# Reshaping a minibinder against a HicA toxin

The target is a HicA family addiction module toxin from Micrococcaceae.

Target sequence: MKTTKTKEVTKFLTAQGWSVIRSQGPHDVWAPPDGSKVFALPRHKETSPGIIRQLSKIFPQIPRSWK

Starting minibinder: GEEEEEEGLSLEELERLARELIKFAEEEYRREAKELGLKNISNERGFRELISEYYEAFREALKKAEDREDAKDIVSYYKDDIKSSVFNLLLEER

Structure prediction before any mutation:
């Protein structure tokens, strides 16, 4: 997984129908409309490979350029 | 002082900061598990994988630090990132 611009990650999450449900400390918590899952995304300009790897477990179809 | 003459981190400082980051991650794991009300958390493999990834990335970032202030920003970045990463990891374990 690669360091990815956080704006790309937020655009991806928005395209999946997810939104920020809570903003707290160093991260925003994202969730789908039904609240079935949550995902913490740090408010950094760049999202670390570790966070991208965790996201890929929820969305196996993340852009190939992030891998 | 003598520290101000050095633009990058010494190997000793890098290793110290890396050990401190690992200790921070361990403390955060226990703290977050308690906050989430998780009773029987035993995912040493998942946590060790998380630690290994952060250790490698952190060391690479510190090698590129321009000065001590840049190094402090890198430490702050990784501490915040670890808080989020630990949260996500513990939710996977539920």

All structures and outcomes here came from computer prediction, and none was measured in an experiment.

## The third helix, facing target H44 and H27

The first variant, E32D + Y77W, came out ahead of the starting design in the prediction. Binder position 32, in the first helix, had no steady target contact before or after. In the third helix, Y77 had rested against target H44 and hydrogen-bonded to the backbone of target E46. W77 stayed against H44 and hydrogen-bonded to it instead. The larger ring probably suited the histidine, though the replacements were not tested separately. This variant became the template, the design on which further replacements were made.

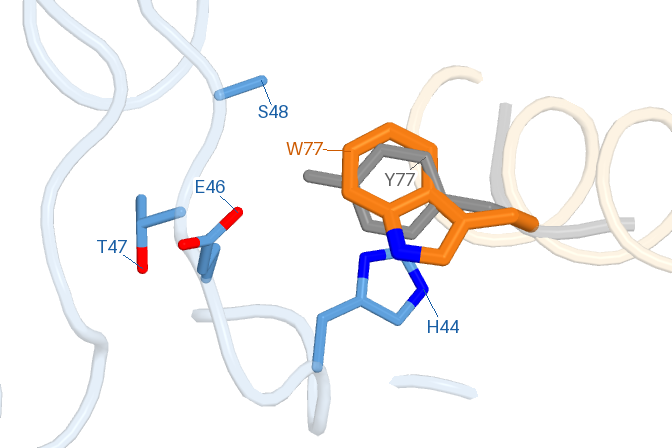
Y77W near target H44, E46, T47 and S48, with the old side chain in gray, the new one in orange and the target's residues in blue. Here and below, any dashes link polar atoms that lie close in one sampled model; only those that persist from model to model count as bonds in the text.

Y54D + K83R + S84T fell far behind the template. In the binder's second helix, Y54 had grazed target S48 and I51, whereas D54 made no steady contact. R83 lay against target P26, as the lysine had. T84 touched more of the target but lost the serine's hydrogen bond to H27, and neighboring binder S85 lost a hydrogen bond to target Q54. The branched threonine may have crowded a site better suited to serine.

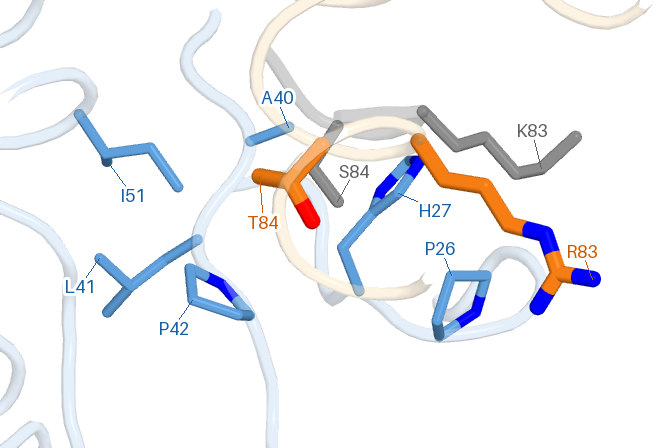
S84T and K83R near target P26, H27, A40 and P42.

## Around target R53 and V38

With E53Y + D80P, the prediction put the variant far behind. Binder E53, in the second helix, had formed a salt bridge with target R53. The tyrosine gave this up to lie against target G50 and hydrogen-bond to its backbone. P80 touched target P26 and H44, but proline tends to distort a helix, and binder W77 lost its bond to H44.

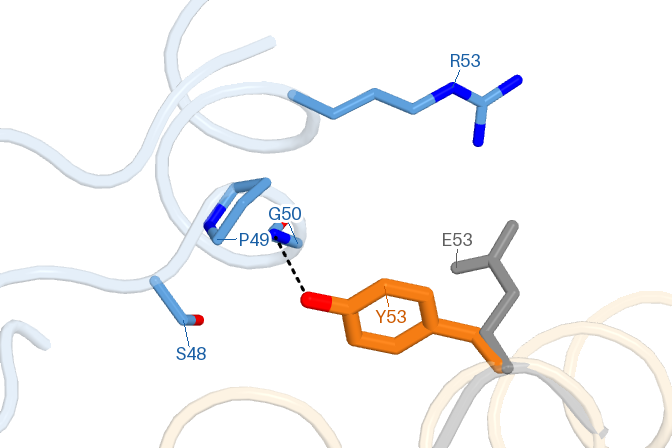
E53Y near target P49, G50 and R53.

E53T + L91F also came out far behind. Threonine hydrogen-bonded to target R53, but without a charge it could not keep the salt bridge. Near the end of the third helix, F91 sat against target V38 just as leucine had, so its extra bulk found no new partner.

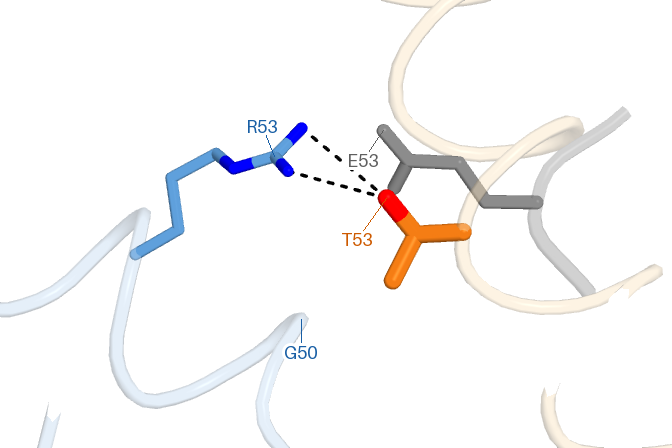
E53T beside target G50 and R53.

The variant E53H + E92L trailed the template by a wide margin. H53 only brushed target R53. At the end of the third helix, L92 traded a salt bridge with target K57 for contact with Q54 and I58. The added nonpolar contact apparently did not make up for the lost charge pairs.

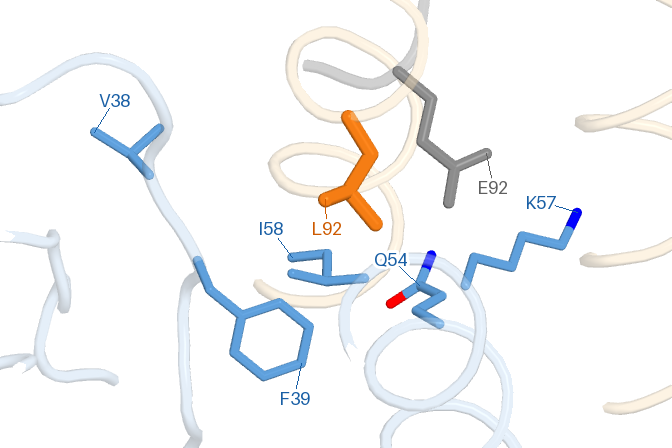
E92L near target Q54, K57 and I58.

E53R + L89E + L91W came out behind in the prediction. The binder's new arginine lay against target R53, putting like charges where opposite ones had been. Position 89 skimmed target Q54 before and after, and W91 kept the contact with target V38. Repulsion is a plausible cause, but the contacts do not explain why this setback was milder than those with neutral residues at 53.

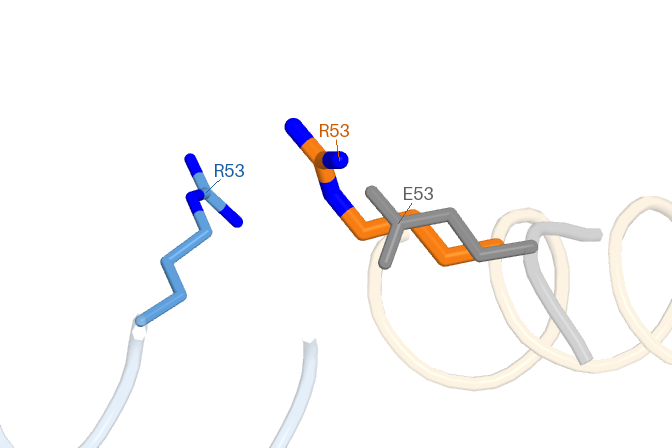
E53R beside target R53.

L50F + L91F landed far behind. In the second helix, position 50 swapped a faint contact with target Q54 for one with R53, and F91 again rested on target V38. Binder D81 lost its hold on target H44, which D80 took up, suggesting that the bulkier rings had nudged the third helix.

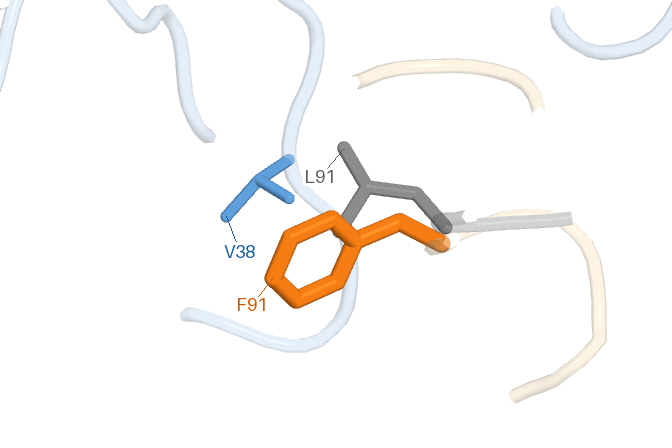
L91F beside target V38.

## The middle of the third helix

For D80E + S84N, the outcome was far behind the template. Binder D80 had touched target P26, while S84 had hydrogen-bonded to target H27 and nestled against P42. Both replacements lengthened the side chain, perhaps beyond the room available, but the variant could not be placed reliably enough to read its contacts.

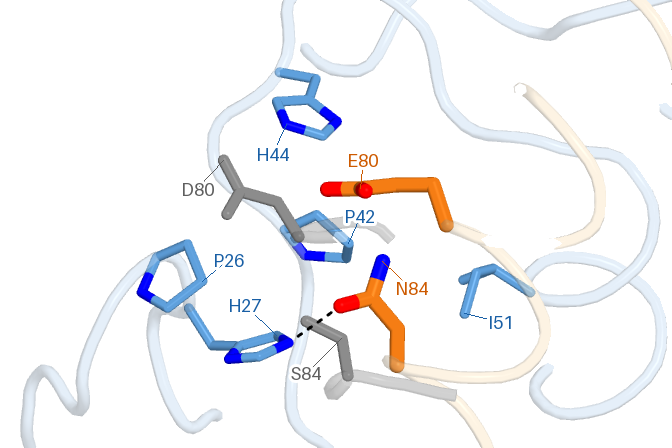
S84N and D80E near target P26, H27, P42 and H44.

Y54F + D81E + F87N finished far behind as well. F54 settled against target S48 and G50. E81 kept the aspartate's hydrogen bonds to target H44 and S48 and also reached P42 and the S48 backbone. However, F87 had covered target H27 and A40, and the small, polar N87 scarcely reached A40. Losing that nonpolar cover may have outweighed the added contacts.

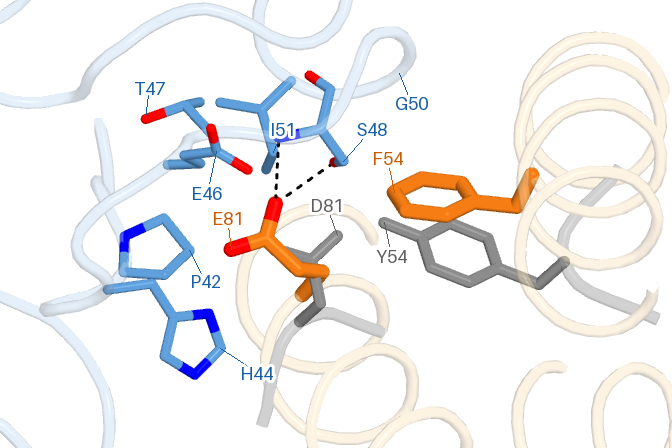
D81E and Y54F near target P42, H44, S48 and G50.

The prediction placed K83E + S84D + L91R far behind. E83 left target P26 to hydrogen-bond with H27, which D84 also bonded to. R91 kept little of the leucine's contact with target V38, and binder D81 let go of target H44. Pressing an aspartate against the nonpolar target residues A40 and P42 was probably costly, since charged groups prefer water.

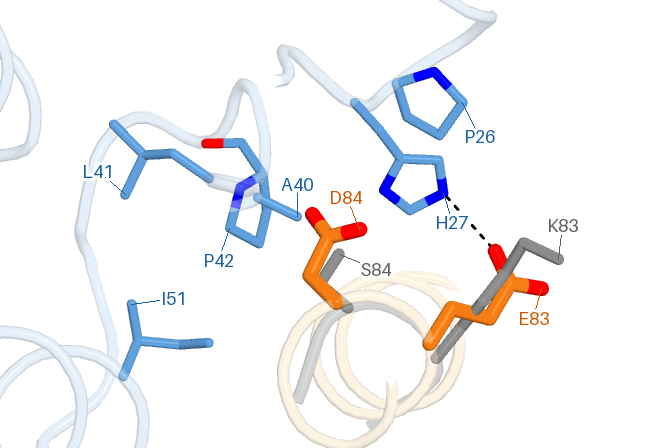
S84D and K83E near target P26, H27, A40 and P42.

D81Q + F87I + L91A came out ahead in the prediction and became the new template. Q81 left target H44, kept the hydrogen bond to S48, and added a bond to the S48 backbone and contact with P42. I87 covered target H27 and A40 as phenylalanine had, while A91 withdrew almost entirely from target V38.

Elsewhere, binder Y54 gained a hydrogen bond to target S48, and W77 switched its bond from target H44 to the E46 backbone. Smaller nonpolar residues at 87 and 91 may have let the helix seat better, although no single replacement can be credited.

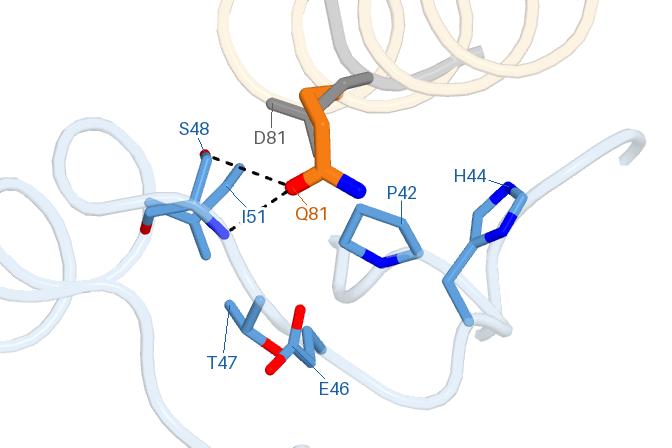
D81Q near target P42, H44, T47 and S48.

D80W + S85T + N88I dropped far behind this template. Binder S85 and N88 had both hydrogen-bonded to target Q54, and N88 also to the backbone of A40. In the variant, the binder docked differently: W80 lay along target Q24 to H27, I88 met V38, and T85 just grazed V38. Isoleucine's side chain cannot form hydrogen bonds, so the shift may reflect the loss of a polar anchor.

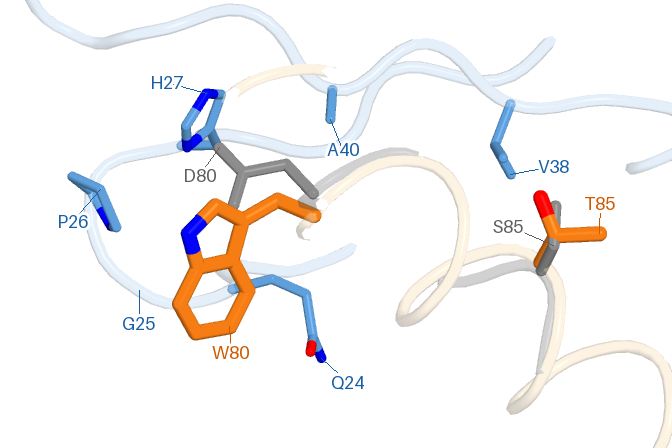
D80W and S85T near target Q24, G25, P26, H27 and V38, with the old binder laid onto the new pose.

## The loop and ends of the third helix

D67S + A71V + E93H came out about level with the template, which was kept. Binder position 67 sits in a loop, and 71 and 93 lie toward opposite ends of the third helix. None made steady target contact before or after, which fits the lack of change.

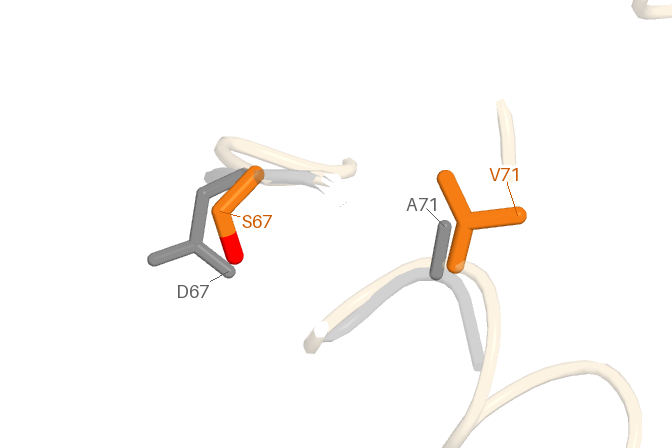
D67S and A71V, with no target residue close enough to be drawn.

## Binder position 84 and its neighbors

S84D + I87V ended up far behind in the prediction. D84 kept the serine's contacts, including the hydrogen bond to target H27, but again set a charge against A40 and P42. The shorter V87 touched A40 without reaching H27, and binder D80 and K83 both lost contact with target P26. The buried charge, the thinner cover or both could be responsible.

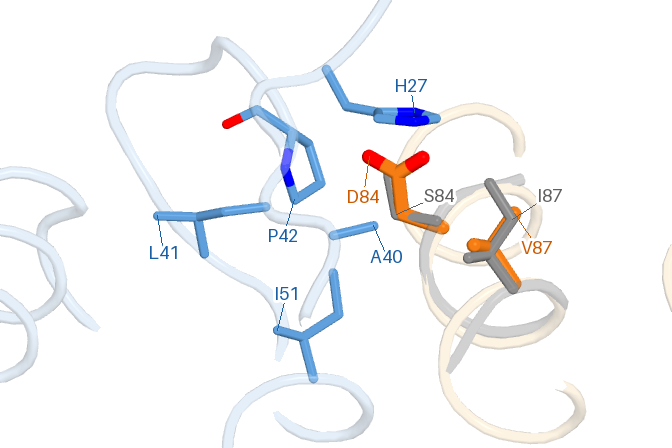
S84D and I87V near target H27, A40 and P42.

E53N + S84F, too, came out far behind. Asparagine removed the charge that had paired with target R53, and phenylalanine put a large ring where serine had fitted among target H27, A40 and P42. Crowding seems likely, but the modelled complex was too uncertain to show it.

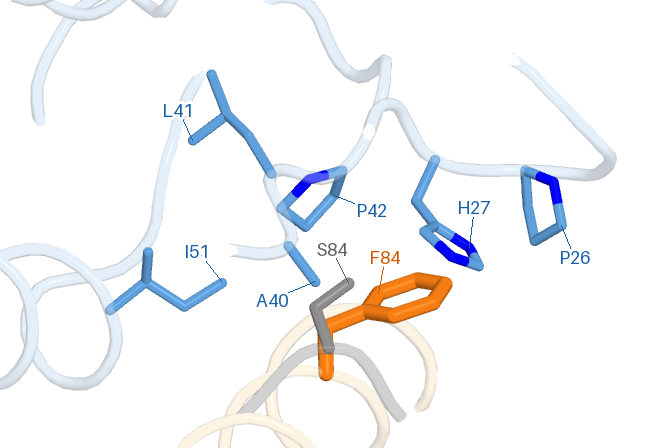
S84F near target P26, H27, A40 and P42.

D80E + S84D + L89P was far behind, and the binder adopted a different pose. E80 moved from target P26 and H44 to H27, V29 and A40, while D84 left H27 for a salt bridge with target R22. P89 lost the leucine's slight contact with target Q54 and may have bent the helix. The new salt bridge apparently could not compensate for the original fit.

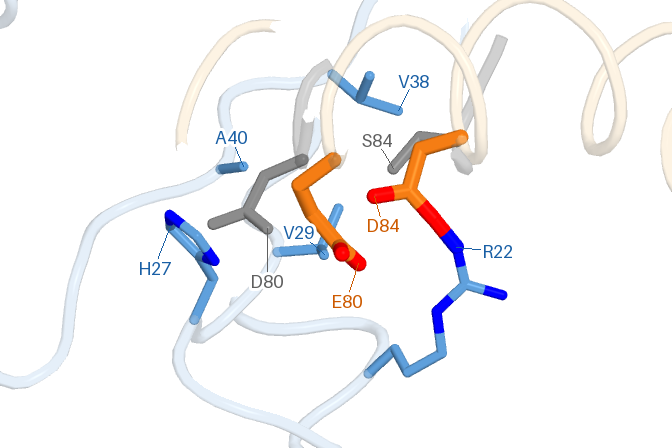
S84D and D80E near target R22, H27, V29 and A40, with the old binder laid onto the new pose.

## The whole interface

The best design carried E32D + Y77W + D81Q + F87I + L91A. It came out far ahead of the starting design in the prediction, with a confidently modelled interface.

Final sequence: GEEEEEEGLSLEELERLARELIKFAEEEYRRDAKELGLKNISNERGFRELISEYYEAFREALKKAEDREDAKDIVSWYKDQIKSSVINLLAEER

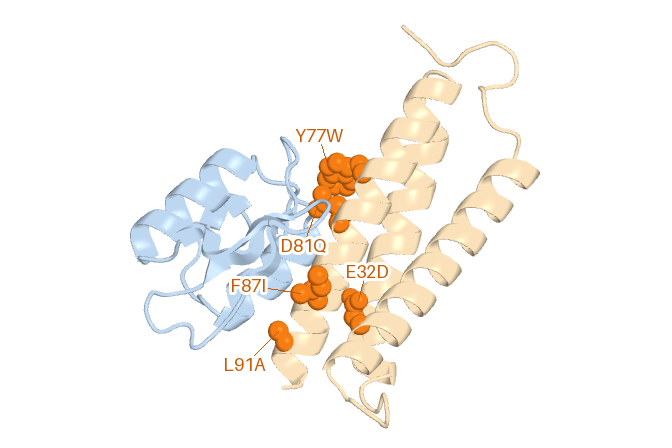
The final complex, with the target in pale blue, the binder in pale orange and the side chains that differ from the start as orange spheres.

Every variant combined replacements, so the preferences at individual positions are inferences. The predictions favor an interface carried mainly by the binder's third helix. At its center is a small, neutral serine at 84, hydrogen-bonded to target H27. Beside it, position 87 is best nonpolar and long enough to cover target H27 and A40, as isoleucine is, with a small residue such as alanine at 91.

Further along the face, the predictions favor tryptophan at 77 and aspartate at 80 against target H44, with lysine at 83 against P26. Hydrogen bonds run from binder Q81 and Y54 to target S48, from S85 and N88 to target Q54, and from N88 to the target's A40 backbone. Glutamates at 53 and 92 complement target R53 and K57.

The predictions argue against larger or charged residues at 84, aromatic rings or arginine at 91, prolines within the third helix, and giving up the salt bridges or the polar anchor at 88.